Scientist: The target is a WXG100 family type VII secretion target from Eubacteriales.

Target sequence: MSEIKVIKNGLTDYKACVKKVEDKFSELEQVESSLRKRLQNKEWQGKSRDKCEIMLTLTAAYKRKIKEILDEMDRKEQELQKNVSDFTWKSAAVKSL

Starting minibinder: GKKKKEKKLKRLRAFFAFLAFIASEFKKIEKSSPDPEIGKFLSDLAYDLLDLAQAVLAAARTINVIDFPEENLEEFLSQDEEED

The predicted pose of the binder on its target:
Amino acid sequence: MSEIKVIKNGLTDYKACVKKVEDKFSELEQVESSLRKRLQNKEWQGKSRDKCEIMLTLTAAYKRKIKEILDEMDRKEQELQKNVSDFTWKSAAVKSL
Amino acid sequence: GKKKKEKKLKRLRAFFAFLAFIASEFKKIEKSSPDPEIGKFLSDLAYDLLDLAQAVLAAARTINVIDFPEENLEEFLSQDEEED
């Protein structure tokens, strides 16, 4: 039973962590948008501007990798929720025998 | 198993290397920033990337999806560039 409690507590903590991830994505995207507007400005030209554009492209790739990781974590969350439900069901069935 | 754990460790290595590279490059661009407002965006972006990565890592440790043992973290972070 303590294993199930550890899993339930972890799932609650996971949801809180996912909320933080979502908030940081939103903050990041706001800063990216502001910076991309400045890249369109003719007054910023030169090597630093060109490098910034490249790094924003790499940031998009980084964000895709994070989304892949999030998808894997979401699948694991669903598996753990199912395991908790299956364990509770099996425990009830054994007691009814 | 072992094959799946090796894939997860490789992804964690790439995740941290990619983060460190991107954040460092934005900080370098900040040093040559054309004005204080652009410099602030570049610095905010670098720190937001670090914060995002830390939040993702915290979620992964909590859900144990990446299979991320404490003892492997330092080995992973200290590894030199791998062959192609």
């Amino acid at each position: 039973m303590s294993e199930i409690k550890v899993i339930k507590n972890g799932l609650t903590d996971y949801k809180a962590c996912v909320k933080k991830v979502e908030d940081k994505f939103s903050e990041l995207e706001q800063v990216e948008s502001s910076l991309r507007k400045r890249l369109q400005n003719k007054e910023w030209q030169g090597k630093s501007r060109d490098k910034c554009e490249i790094m924003l492209t790499l940031t998009a790739a980084y964000k895709r990798k994070i989304k892949e990781i999030l998808d894997e974590m979401d699948r694991k969350e669903q598996e753990l929720q199912k395991n908790v439900s299956d364990f509770t069901w099996k425990s009830a069935a054994v007691k009814s025998l | 198993g072992k094959k799946k754990k090796e894939k997860k460790l490789k992804r964690l290595r790439a995740f941290f290397a990619f983060l460190a590279f991107i954040a460092s490059e934005f900080k370098k661009i900040e040093k040559s920033s054309p004005d204080p407002e652009i410099g602030k965006f570049l610095s905010d972006l670098a720190y937001d990337l670090l914060d995002l990565a830390q939040a993702v890592l915290a979620a992964a440790r909590t859900i144990n999806v990446i299979d991320f043992p404490e003892e492997n973290l330092e080995e992973f972070l200290s590894q030199d560039e791998e062959e192609d």

Every structure and effect described here is a prediction, with no binding measurements behind it.

The first variant is E37->D/D48->H/L52->E, in the binder's second helix. E37 pairs with target R38, D48 lies by target E27 and L28, and L52 nestles among target V21, K24, F25 and I66. What happens?

Colleague: Predicted binding is sharply reduced. D37 keeps the salt bridge and H48 keeps its neighbors, but E52 loses target V21 and I66. A charge in that greasy patch is the likeliest culprit, though the replacements are not separated. The starting design remains the template, the best so far, on which each variant is built.

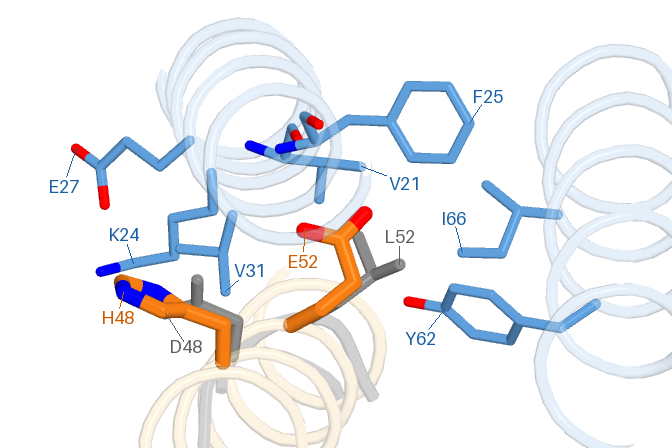
L52->E and D48->H are shown near target V21, K24, F25 and E27, with old side chains gray, new ones orange and target residues blue. Only one of the repeated predictions is pictured each time, with dashes for its possible hydrogen bonds; the text follows the consensus of the predictions, so the two can differ.

Scientist: What about F21->Y, where the first helix rests against target M55?

Colleague: Predicted binding is essentially unchanged, so the template stays. Tyrosine keeps that contact, and its hydroxyl seems to add little.

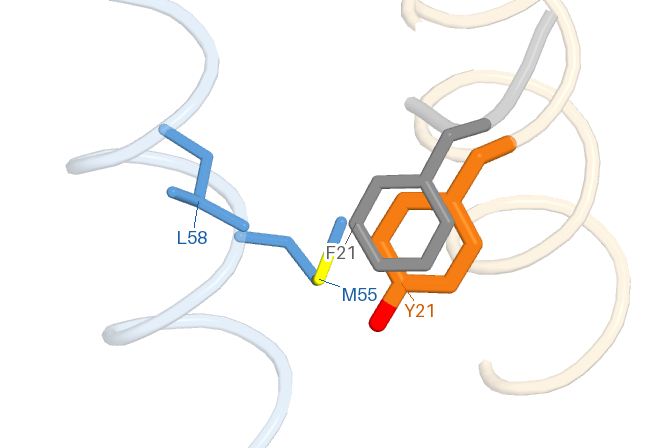
F21->Y is shown beside target M55 and L58.

Scientist: Next is I38->W/F41->E/L49->H. I38 touches target R38 and W44, F41 covers target S34, L35 and R38, and L49 meets target L28 and Y62.

Colleague: This is a far poorer predicted binder. W38 adds target L35 and L39, E41 keeps only R38, through a salt bridge, and H49 exchanges Y62 for T59. The new pairing may not repay the lost nonpolar cover.

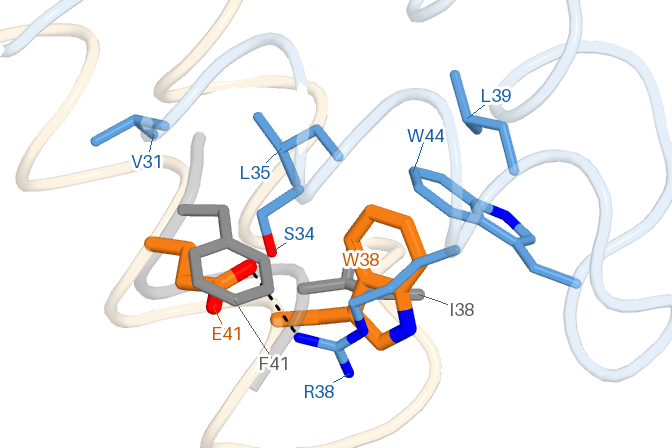
I38->W and F41->E are shown with target L35, R38, L39 and W44.

Scientist: And F15->V? That first-helix ring lies against target Y62, I66 and I69.

Colleague: It is predicted to bind better and becomes the template. Valine only grazes those residues, while binder L19 now reaches target I66. Perhaps the ring crowds the helices, but the contacts alone don't explain the gain.

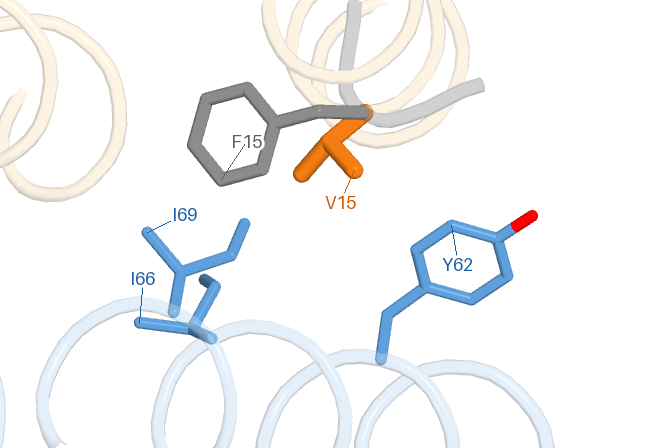
F15->V is shown facing target Y62, I66 and I69.

Scientist: Further along that helix, F26 leans on target M55 and L56. How does F26->G fare?

Colleague: It is expected to be a much weaker binder. Glycine hardly reaches M55 and loses L56. It probably leaves a hydrophobic gap, and its flexibility may loosen the helix.

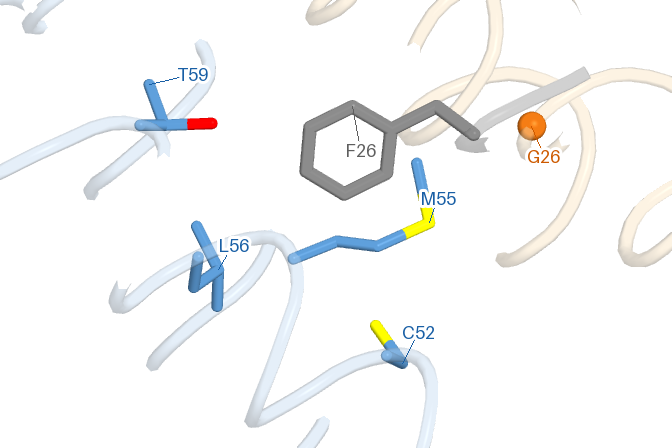
F26->G is shown near target M55 and L56.

Scientist: Now D48->I/D51->E/A55->N. D48 sits by target E27 and L28, D51 pairs with target K24, and A55 touches target V21.

Colleague: Predicted binding stays about level, and the template stands. I48 removes a repulsion with target E27, but E51 introduces one while keeping its salt bridge. N55 adds target K20. These effects may cancel, or each may be small.

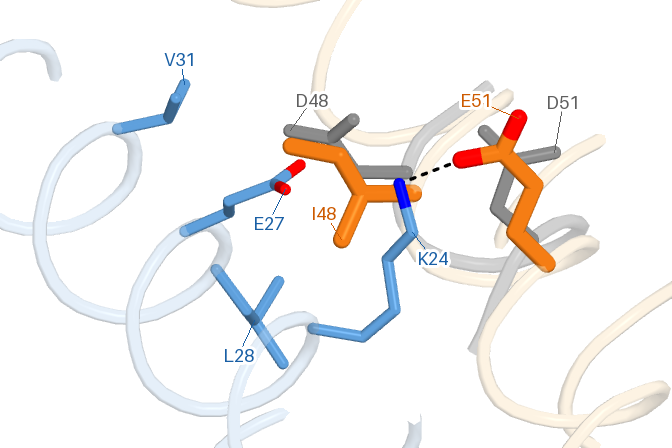
D48->I and D51->E are shown with target K24, E27 and L28.

Scientist: What of L45->K, where the second helix meets target L28 and V31?

Colleague: It is predicted to bind far worse. No reliable bound arrangement emerges, so the new contacts are uncertain. Burying lysine's charge against nonpolar residues would plausibly be costly.

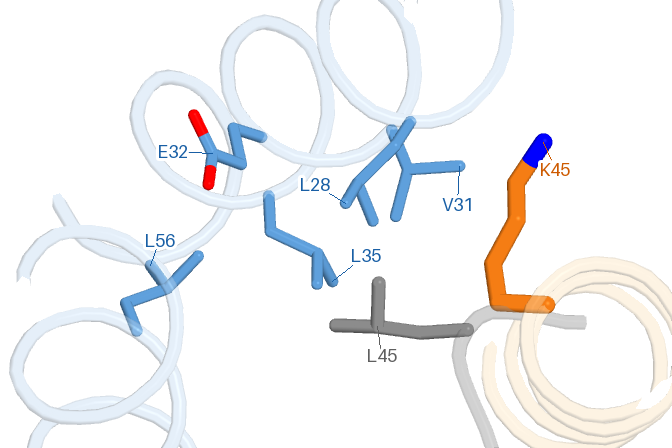
L45->K is shown near target L28, V31 and L35.

Scientist: Binder L19 touches target I66. What does L19->W do?

Colleague: It gives a poorer predicted binder. Tryptophan reaches target L28, Y62, K63 and I66, but binder L52 loses target I66 and binder F41 loses target L35. The bulky ring may displace the second helix.

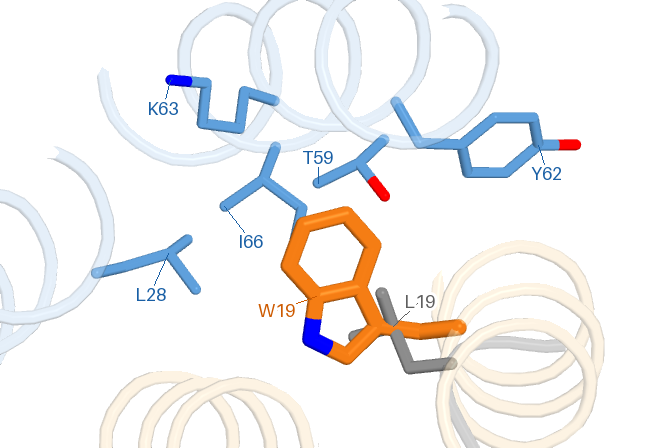
L19->W is shown among target L28, Y62, K63 and I66.

Scientist: Then I29->F, late in the first helix, where isoleucine fits against target W44, K51 and C52?

Colleague: Predicted binding falls steeply. Phenylalanine loses those partners and meets target M55 instead, suggesting that the ring cannot fit the same niche.

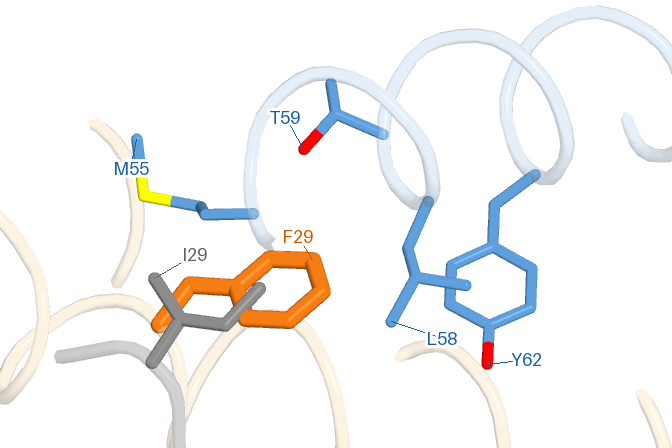
I29->F is shown near target M55 and L58, with the old binder laid onto the new pose.

Scientist: In the second helix, A59 touches target Y14. How about A59->E?

Colleague: That is expected to be a weaker binder. Glutamate reaches target Y14, C17 and L70 and hydrogen-bonds to the backbone of V18, while binder I63 loses target Y14 and M73. The pocket is largely nonpolar, so stripping water from a charge probably outweighs the new bond.

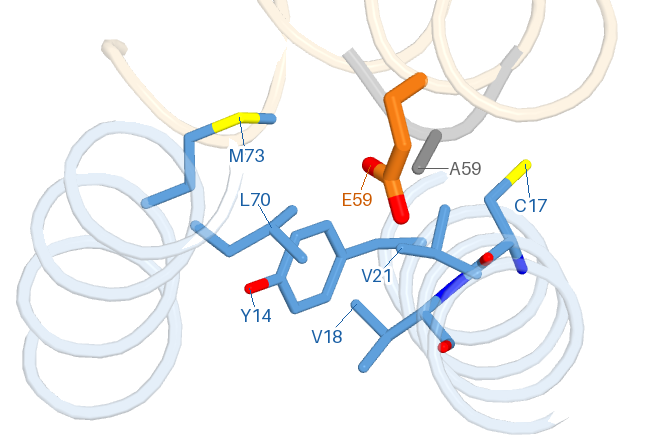
A59->E is shown with target Y14, C17, V18 and L70.

Scientist: Consider L19->K/D44->Y/V56->W. The old residues touch target I66, V31 and V21, respectively.

Colleague: The variant is predicted to bind much worse. K19 has no lasting partner, Y44 stays on target V31, and W56 turns to target I66 and I69. Lost nonpolar contact at 19 or crowding at 56 could be responsible.

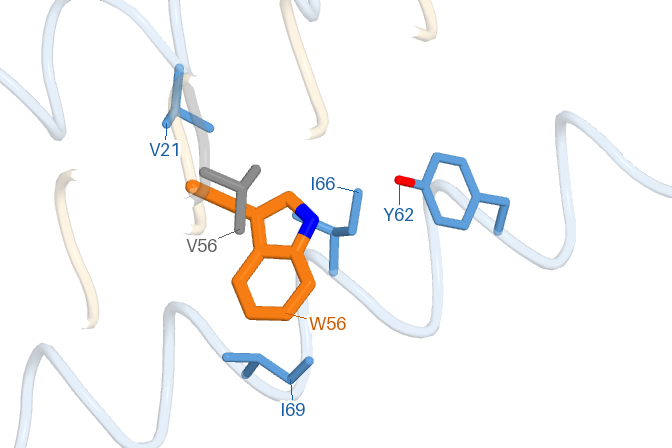
V56->W is shown with target V21, I66 and I69.

Scientist: And E25->D/E37->L/V56->A? E25 pairs with target K51 and touches M55, E37 pairs with target R38, and V56 meets target V21.

Colleague: Predicted binding is reduced. D25 keeps both partners, but L37 lies against target R38 without a salt bridge, and A56 only brushes its neighbors. Either loss could matter.

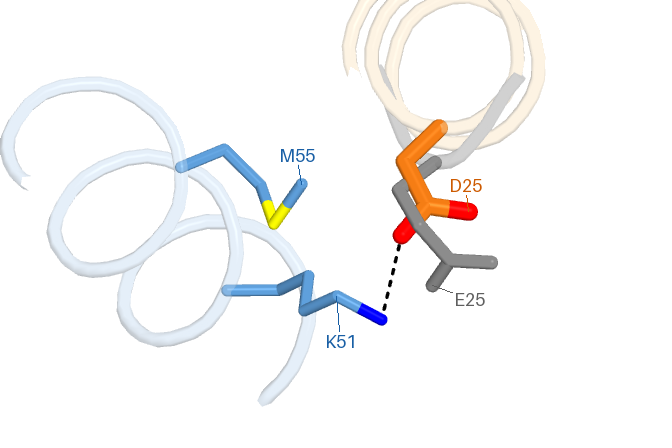
E25->D is shown beside target K51 and M55.

Scientist: What about L49->A alone, where leucine meets target L28?

Colleague: It is a poorer predicted binder. Alanine scarcely reaches L28, so leucine's length probably helps fill the interface.

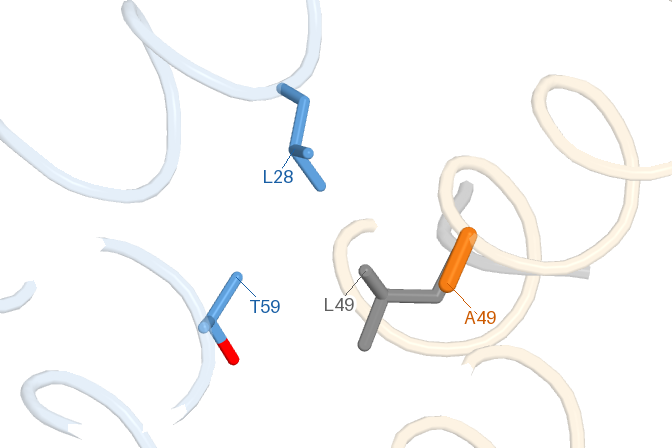
L49->A is shown near target L28 and T59.

Scientist: Next comes R11->H/L42->M/L49->F. R11 forms a salt bridge with target E72, L42 touches target L35, and L49 touches target L28.

Colleague: It is expected to be a far weaker binder, and no dependable docking is found. Losing the charge pair or disturbing the leucines' fit could explain it, but neither can be singled out.

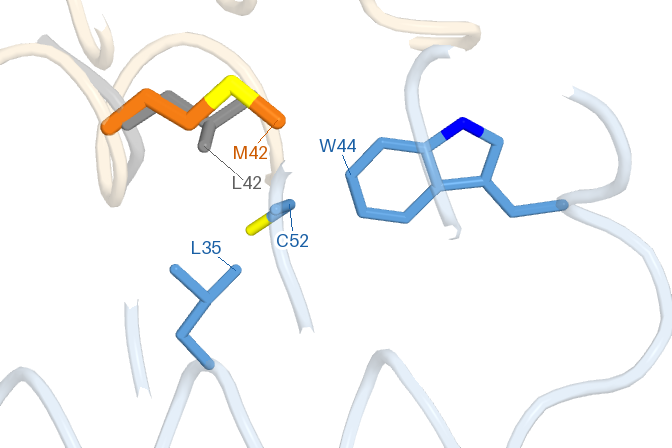
L42->M is shown near target L35, W44 and C52.

Scientist: How about F41->Y/A55->N/A59->F? F41 covers target S34, L35 and R38, A55 touches target V21, and A59 touches target Y14.

Colleague: Predicted binding is improved, making this the template. Y41 adds target V31, N55 hydrogen-bonds to the backbone of target K20, and F59 settles among target Y14, C17, V18, L70 and M73. A ring plausibly suits the pocket where glutamate fared poorly, although the credit belongs to the combination.

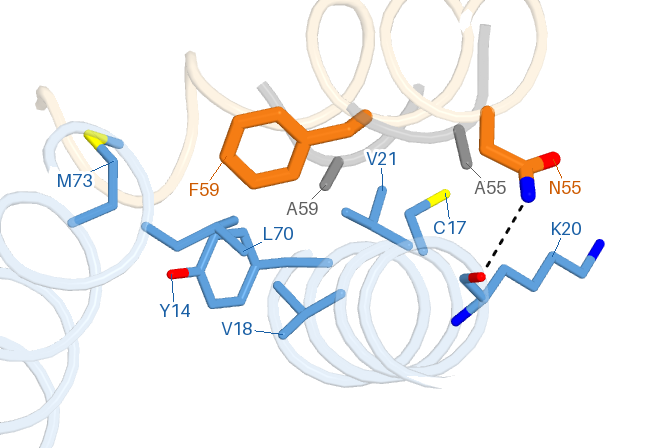
A59->F and A55->N are shown with target Y14, C17, V18, K20, L70 and M73.

Scientist: In the binder's third helix, F76 lies against target E3 and I7. What does F76->E do?

Colleague: Predicted binding hardly moves, and the template stays. Glutamate loses I7 and sits near the like charge of E3, so this outlying contact seems to contribute little.

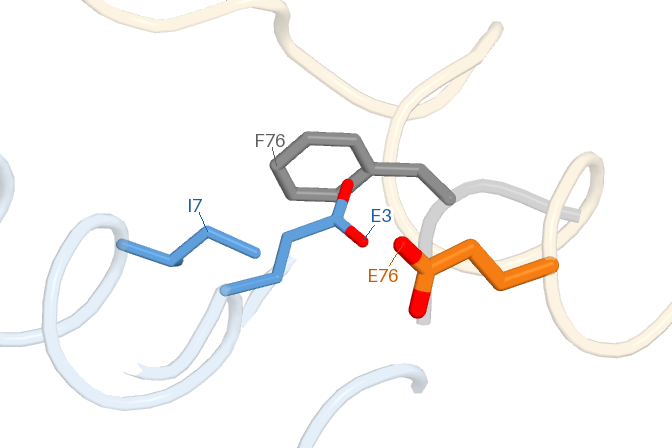
F76->E is shown with target E3 and I7.

Scientist: And D44->Q, next to target V31?

Colleague: It is predicted to bind about as well and is not adopted. Glutamine keeps the contact, suggesting that the charge is dispensable.

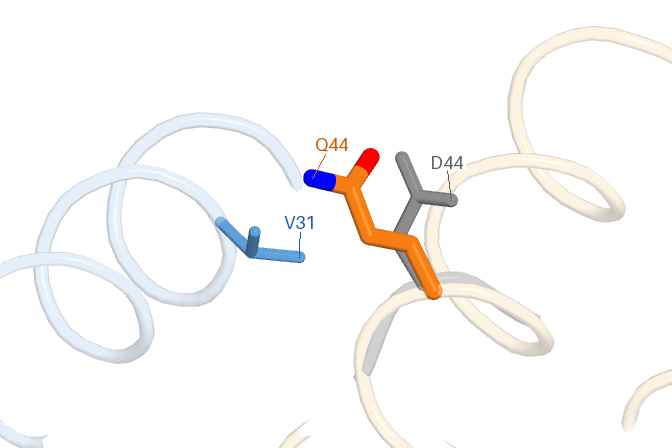
D44->Q is shown beside target V31.

Scientist: Then F21->W/I38->S/F76->L? F21 touches target M55, I38 touches target R38 and W44, and F76 touches target E3 and I7.

Colleague: Predicted binding is much the same, leaving the template in place. W21 adds target L58, S38 hydrogen-bonds to target R38 while staying against W44, and L76 keeps only target E3. Gains and losses may balance.

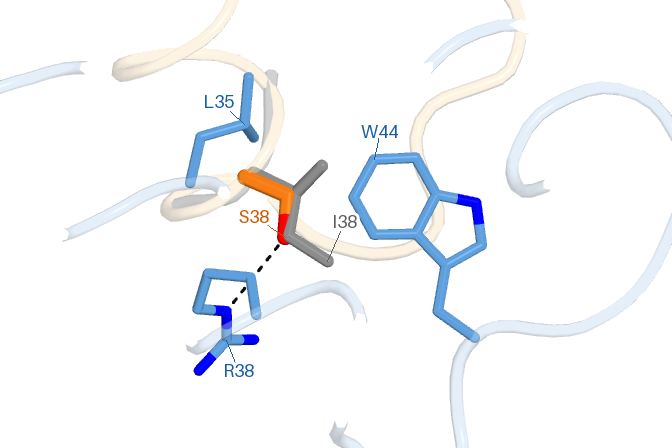
I38->S is shown near target L35, R38 and W44.

Scientist: Which design comes out best overall?

Colleague: The one carrying F15->V/F41->Y/A55->N/A59->F. It is expected to be a much stronger binder than the starting design, with a confidently modelled interface.

Final sequence: GKKKKEKKLKRLRAVFAFLAFIASEFKKIEKSSPDPEIGKYLSDLAYDLLDLAQNVLAFARTINVIDFPEENLEEFLSQDEEED

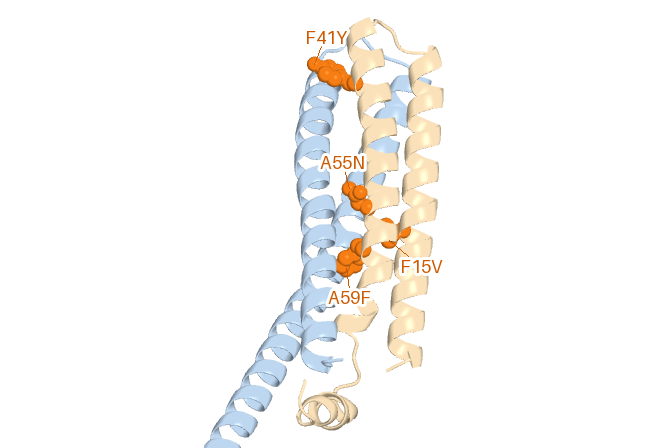
The final complex is shown with the target pale blue, the binder pale orange and side chains that differ from the start as orange spheres.

Scientist: So what does this target want from a binder?

Colleague: The predictions favor well-fitted nonpolar side chains along the binder's first two helices: F26 against target M55 and L56, I29 by target W44 and C52, and L45 and L49 along target V31 and L28. Valine is preferred to phenylalanine at binder position 15, and leucine to tryptophan at 19. With evidence only from combined replacements, they also favor L52, aromatic rings at 41 and 59, and keeping the flanking salt bridges, such as binder R11 with target E72 and binder E37 with target R38. Binder positions 21, 44 and 76 look tolerant.

They disfavor charges at binder 45 and 59, and probably 52, as well as cutting back 26 or 49 and putting large rings at 19 or 29. Extra contacts appear to help only when the side chain suits its surroundings and leaves its neighbors seated.